# Fitting a minibinder to a DUF5659 domain-containing protein

How do you cover a small hydrophobic patch surrounded by charges of both signs? Burying nonpolar surface is favorable, but stripping water from a charged group is costly unless it finds a partner. That was the problem at this site on a DUF5659 domain-containing protein from Desulfuromonadia.

Target sequence: MKTFETESIDLAAFLTAAGNPPTVYLKPNASRALFEFTETEELREAIVSYERGAALPAKKLLTTRSALYREASRVVREGGGR

Starting 73-residue minibinder: GFTRRQRRHARRIVRAIRRSGRLSGSAQLAIRALEDEDPERFLLYLQAGLISALWQRVLGRSPDYRDLKASLN

In silico complex, binder last:
């Protein structure tokens, strides 16, 4: 099973809102969250669509981004304790 | 998979992309395609990224991109 990881919350929010939920975890030896997705053909198509400027409903995208931001912040806070 | 010449071109293209300092989702997919020895997907993901002005500057006049694209058609 292949995975795709990104630090970009904007890309991660788009992919999540398009129906591809991530796993959020602390990047090893860093204070940064990573968003991990299963790399399916559907995910690869979504990544290309994002590059081409695909549209999504604005409230859905913004709400998704806010939820991911909160989760990323939580993961960094809890992981920062070593 | 990639021929030796094609792989050399592809590695130089990836090096140029990494030097640009931006690693978009399509760039990550292209790098994965190179690792997977899949030249058709490599070209597909490079072409998907060419919409951006940065990628056009890096790839649009690249001899490596031109030669790789020609060898796959």
């Amino acid at each position: 099973m292949k995975t795709f990881e990104t630090e970009s919350i904007d890309l991660a929010a788009f992919l999540t809102a398009a129906g591809n939920p991530p796993t959020v975890y602390l990047k090893p030896n860093a204070s940064r969250a990573l968003f991990e997705f299963t790399e399916t053909e559907e995910l690869r198509e979504a990544i290309v669509s994002y590059e081409r400027g695909a549209a999504l409903p604005a409230k859905k995208l913004l709400t998704t981004r806010s939820a991911l931001y909160r989760e990323a912040s939580r993961v960094v806070r809890e992981g920062g304790g070593r | 998979g990639f021929t030796r010449r094609q792989r050399r071109h592809a590695r130089r293209i990836v090096r140029a992309i990494r030097r640009s300092g931006r690693l978009s989702g399509s760039a990550q997919l292209a790098i994965r395609a190179l690792e997977d020895e899949d030249p058709e997907r490599f070209l597909l993901y490079l072409q998907a990224g060419l919409i951006s002005a940065l990628w056009q500057r890096v790839l649009g006049r690249s001899p490596d991109y031109r030669d790789l694209k020609a060898s796959l058609n």

All structures and binding effects here were computed, and none was measured at the bench.

Initially, the binder's helix 2 placed Q28 against target F4 and L29 against target R44 and I47. From helix 3, Y45 and A48 covered target V48. Binder R32, D36 and R41 formed salt bridges with target E39, K2 and E41, respectively. Each mutant was made from the best design so far, called the template, and compared with it.

## Mutant 1: L29K/R32E/Y45A

L29K/R32E/Y45A was predicted to be a far worse binder than the template. It had no reliable pose, so the explanation is inference: K29 put charge in a packing position, E32 could repel target E39, and A45 lacked the ring that had covered target V48.

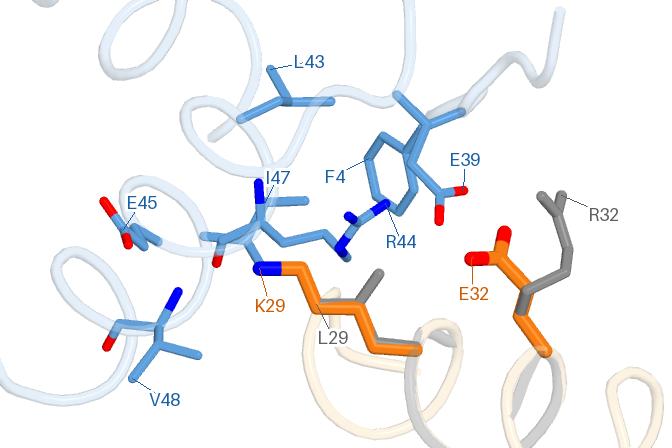
L29K and R32E on the template's pose near target E39, R44 and I47, with old side chains gray, new ones orange and target residues blue. Only one of the repeated predictions is pictured each time, with dashes for its possible hydrogen bonds; only those that persist from model to model count as bonds in the text.

## Mutant 2: R32K/R41M/A48E

Carrying R32K/R41M/A48E, the binder was expected to attach less firmly. Its placement was uncertain. Methionine could not keep the salt bridge to target E41, and glutamate probably suited the nonpolar target V48 poorly, but neither effect was isolated.

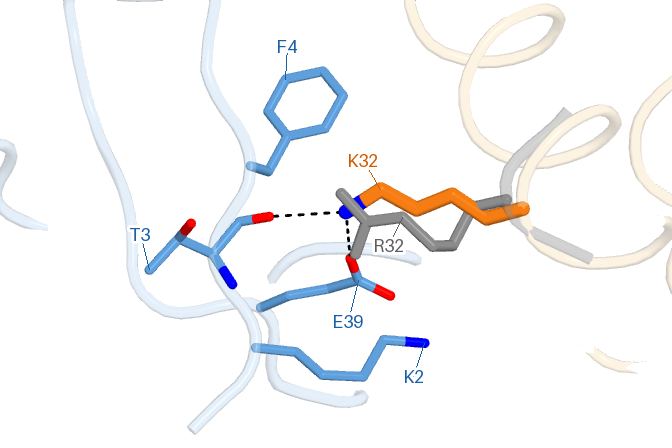
R32K beside target T3 and E39.

## Mutant 3: I51A

I51A stabilized the modelled complex and was carried forward. On helix 3, isoleucine had rested against target R52, whereas alanine only grazed target E51. Reduced contact does not explain the gain, although alanine's preference for helices may have helped.

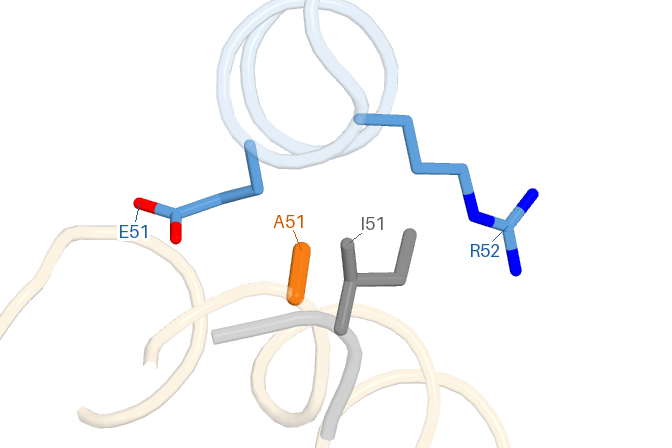
I51A beside target E51 and R52.

## Mutant 4: S24D/A48S

S24D/A48S produced much weaker predicted binding, with no dependable pose. The binder's loop residue S24 had brushed target E51, so aspartate may have brought repulsion. Serine also put a hydroxyl where a plain methyl had met target V48.

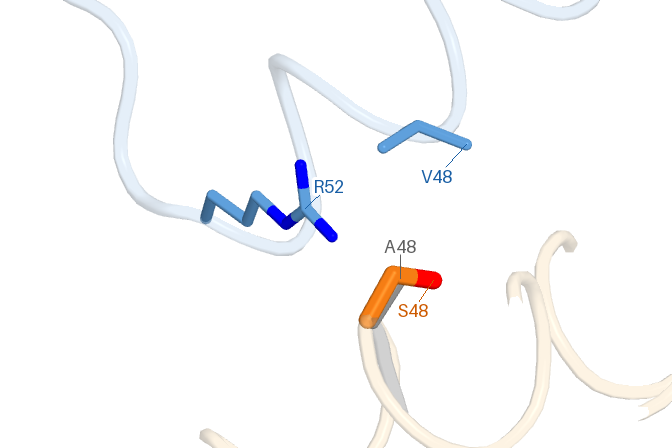
A48S on the template's pose near target V48 and R52.

## Mutant 5: R22D/G25A/I31V

R22D/G25A/I31V was a worse binder than the template in the prediction, and could not be placed confidently. R22D reversed a loop charge that had paired with target E7. On helix 2, G25A may have crowded the approach to target F4, L11, I47 and E51, while binder I31 had no consistent contact to lose.

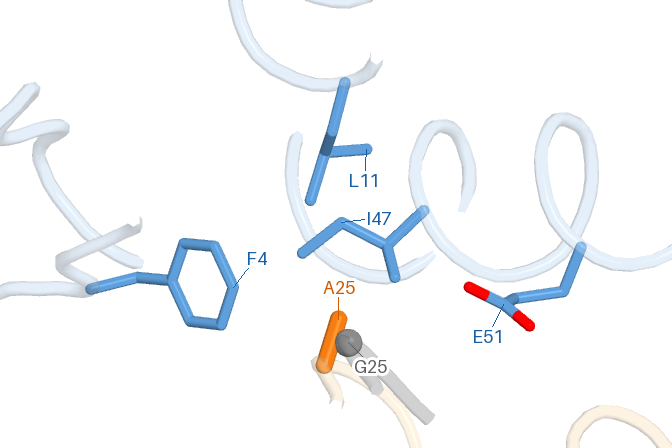
G25A among target F4, L11, I47 and E51.

## Mutant 6: S26A/L29A

With S26A/L29A, the binder was expected to attach far less firmly. No clear pose emerged. Binder S26 had lain against target E51, and L29 against target R44 and I47. Shortening the leucine plausibly left a gap, though this pair alone could not assign blame.

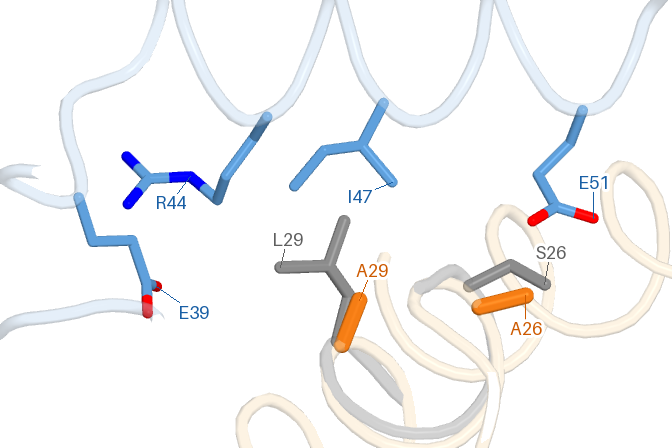
S26A and L29A on the template's pose near target R44, I47 and E51.

## Mutant 7: S26A/R66L

S26A/R66L stabilized the predicted complex and became the template. Alanine kept serine's packing against target E51, while binder position 66, on helix 5, stayed off the interface. The contacts left the gain unexplained, but tolerance of A26 pointed to L29A as the trouble in mutant 6.

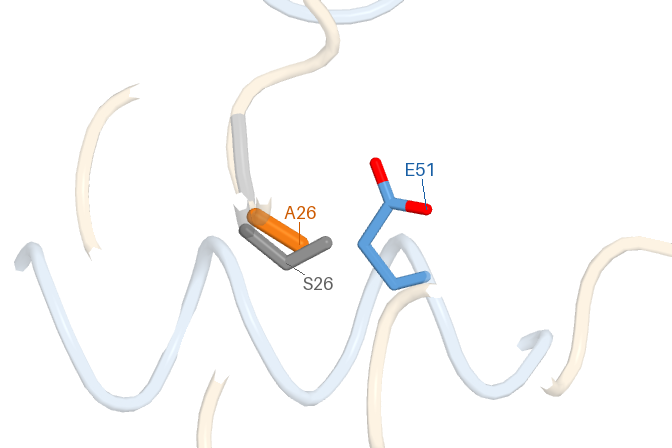
S26A beside target E51.

## Mutant 8: Q28A/R32V/D36N

Q28A/R32V/D36N gave much weaker computed binding and no trustworthy pose. Helix 2 probably lost several holds together: packing on target F4, a hydrogen bond to the target T3 backbone, and salt bridges to target E39 and K2.

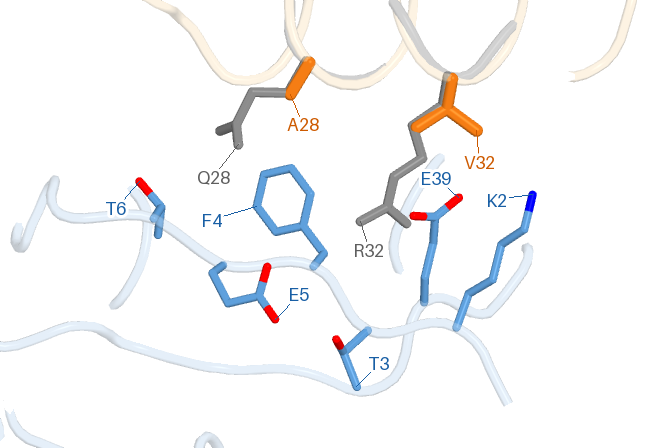
Q28A and R32V on the template's pose near target T3, F4 and E39.

## Mutant 9: L29K/R32Q/Y45L

L29K/R32Q/Y45L was modelled as a far worse binder, with its position unresolved. Lysine again seemed a poor neighbor for target R44 and I47. Glutamine lacked the charge to pair with target E39, and leucine may have covered target V48 differently from tyrosine.

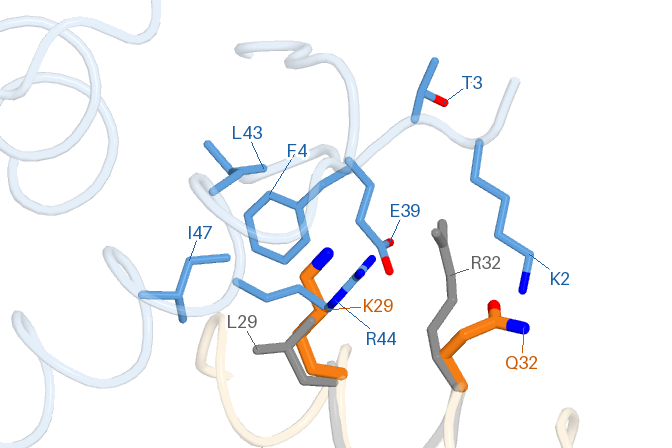
L29K and R32Q on the template's pose near target E39, R44 and I47.

## Mutant 10: L29F

Carrying L29F alone, the binder was predicted to hold far less firmly, and found no convincing pose. Phenylalanine is hydrophobic too, so shape probably mattered: a large, rigid ring may not fit where leucine met target R44 and I47.

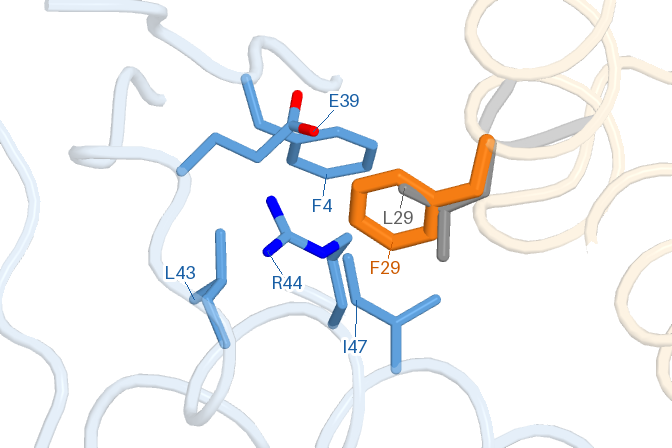
L29F on the template's pose near target F4, R44 and I47.

## Mutant 11: Q28M

Q28M destabilized the computed complex. Methionine still leaned on target F4, and binder R32 even gained a salt bridge to target E5, so the contacts did not account for the loss.

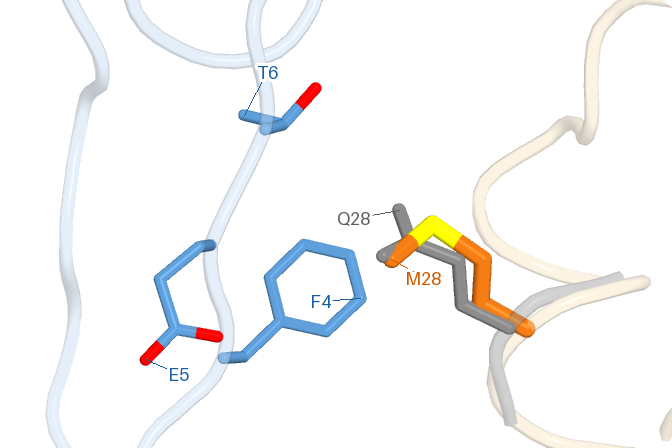
Q28M beside target F4, E5 and T6.

## Mutant 12: G49H/W55R/V58S

G49H/W55R/V58S produced tighter predicted binding, and all three mutations were kept. On helix 4, R55 formed a salt bridge with target E51, where tryptophan had made no lasting contact. Binder position 49 still only skimmed that glutamate, and position 58 remained unengaged. Binder L29 also gained packing against target F4, and A51 against target R52. The new charge pair may have helped, but was not tested alone.

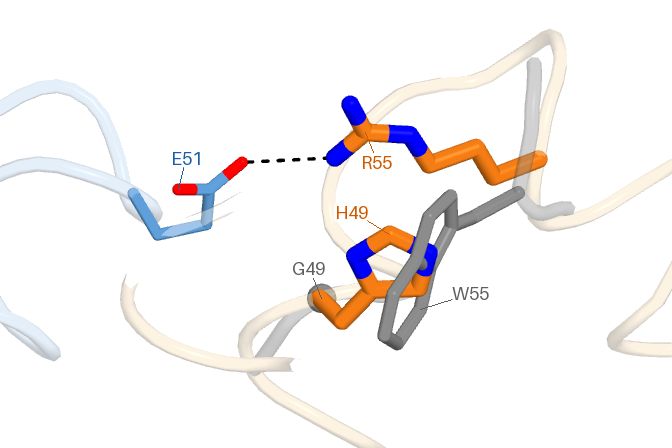
G49H and W55R beside target E51.

## Mutant 13: L44D/A48L/H49F

L44D/A48L/H49F was predicted to bind far worse than the template. On helix 3, L48 reached beyond target V48 to E51 and R52, while binder positions 44 and 49 lost their light contacts. New polar contacts appeared elsewhere, but binder R55 and A51 let go of target E51 and R52, respectively. The extra bulk may have shifted the helix.

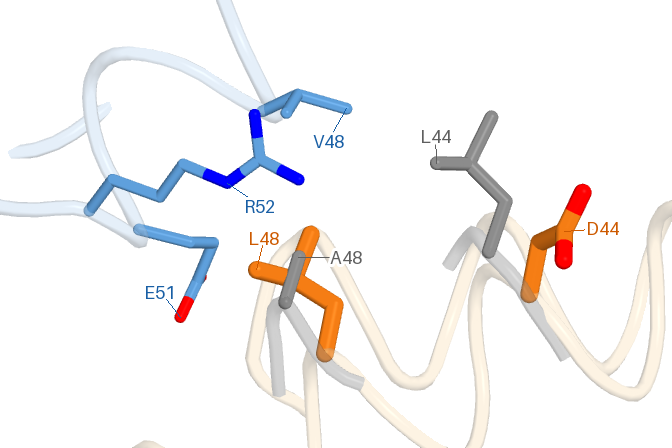
A48L and L44D near target V48, E51 and R52.

## Mutant 14: R32Q/A51L

With R32Q/A51L, the expected attachment was less firm. Glutamine hydrogen-bonded to target E39 but lost arginine's salt bridge and its bond to the target T3 backbone, probably a poor trade. Binder L51 still met target R52 and Q28 gained a bond to the target E5 backbone, but A48 came away from target V48.

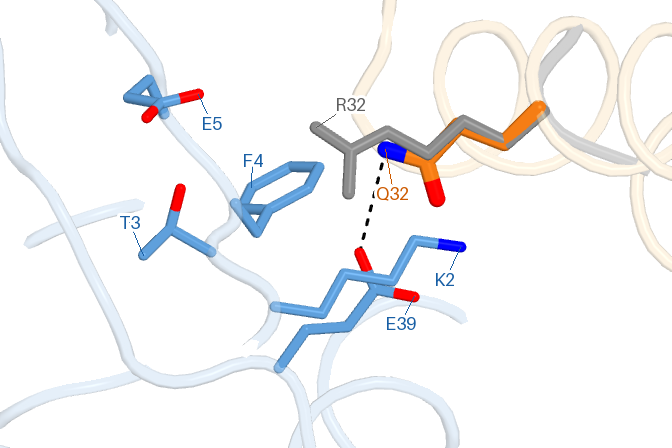
R32Q beside target T3, E5 and E39.

## Mutant 15: R22L/Y45F/A51V

R22L/Y45F/A51V greatly destabilized the modelled complex. Some changes looked helpful: L22 removed a like charge near the target's own R32, F45 touched target R44 as well as V48, and binder S52 hydrogen-bonded to target E51. However, V51 made only glancing contact with target E51 and R52, and binder R55 lost its salt bridge. No single cause stood out.

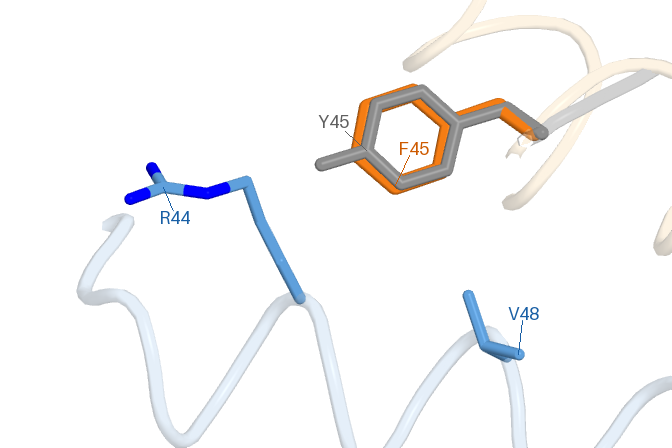
Y45F beside target R44 and V48.

## Mutant 16: L29I/R41Q/A48N

L29I/R41Q/A48N gave much weaker predicted binding, without a settled pose. Isoleucine branches closer to the backbone than leucine and may have fitted target F4, R44 and I47 poorly. Q41 also gave up the charge facing target E41, and N48 put an amide where alanine had met target V48.

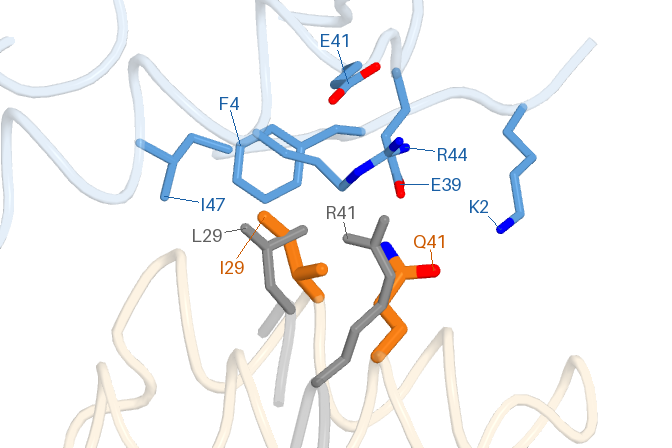
L29I and R41Q on the template's pose near target F4, E41, R44 and I47.

## Mutant 17: D38Q/L54E/Q56H

D38Q/L54E/Q56H was computed to be a better binder and became the template. Neither binder loop position 38 nor helix 4 positions 54 and 56 steadily touched the target, before or after. Binder S52 settled against target E51, while R55 lost its bridge to that residue and A51 its packing on target R52. Any benefit was presumably indirect.

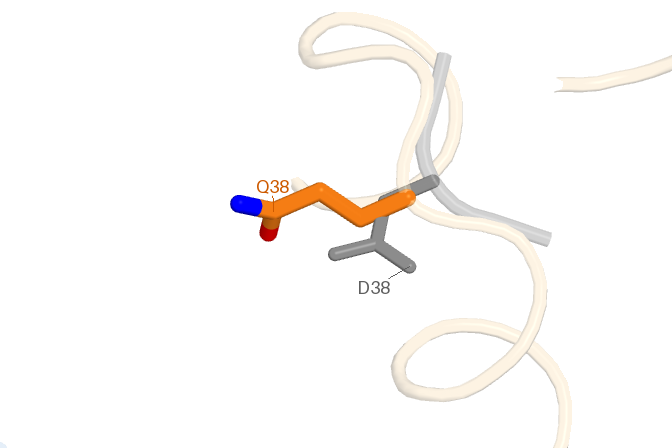
D38Q, with no target residue near enough to draw.

## What this target wants from a binder

Mutant 17 was the best design overall, with a confidently modelled interface and far better predicted binding than the start. It combined I51A, S26A/R66L, G49H/W55R/V58S and D38Q/L54E/Q56H.

Final sequence: GFTRRQRRHARRIVRAIRRSGRLSGAAQLAIRALEDEQPERFLLYLQAHLASAERHRSLGRSPDYLDLKASLN

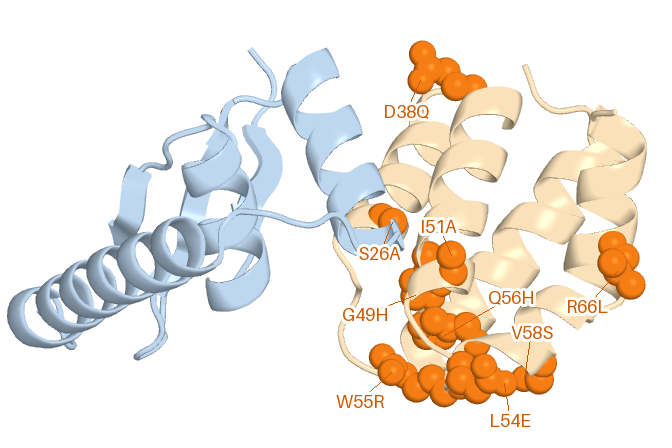
The final complex, with the target pale blue, the binder pale orange and side chains changed from the start as orange spheres.

The predictions favored keeping the binder's central contacts: leucine at 29 against target F4, R44 and I47, glutamine at 28 against target F4, and tyrosine at 45 with alanine at 48 over target V48. Around target E51 they favored small binder residues, with G25 offering a backbone hydrogen bond, A26 packing, and S52 both packing and hydrogen-bonding. Alanine also beat isoleucine at binder position 51.

At the charged rim, the favored design paired binder R32 with target E5, E39 and the T3 backbone, D36 with target K2, and R41 with target E41. The predictions argued against replacing binder L29, putting methionine at 28, making position 48 larger or polar, and neutralizing or reversing those rim charges. Of these warnings, only L29F and Q28M rested on single mutations, and the rest were inferred from combinations.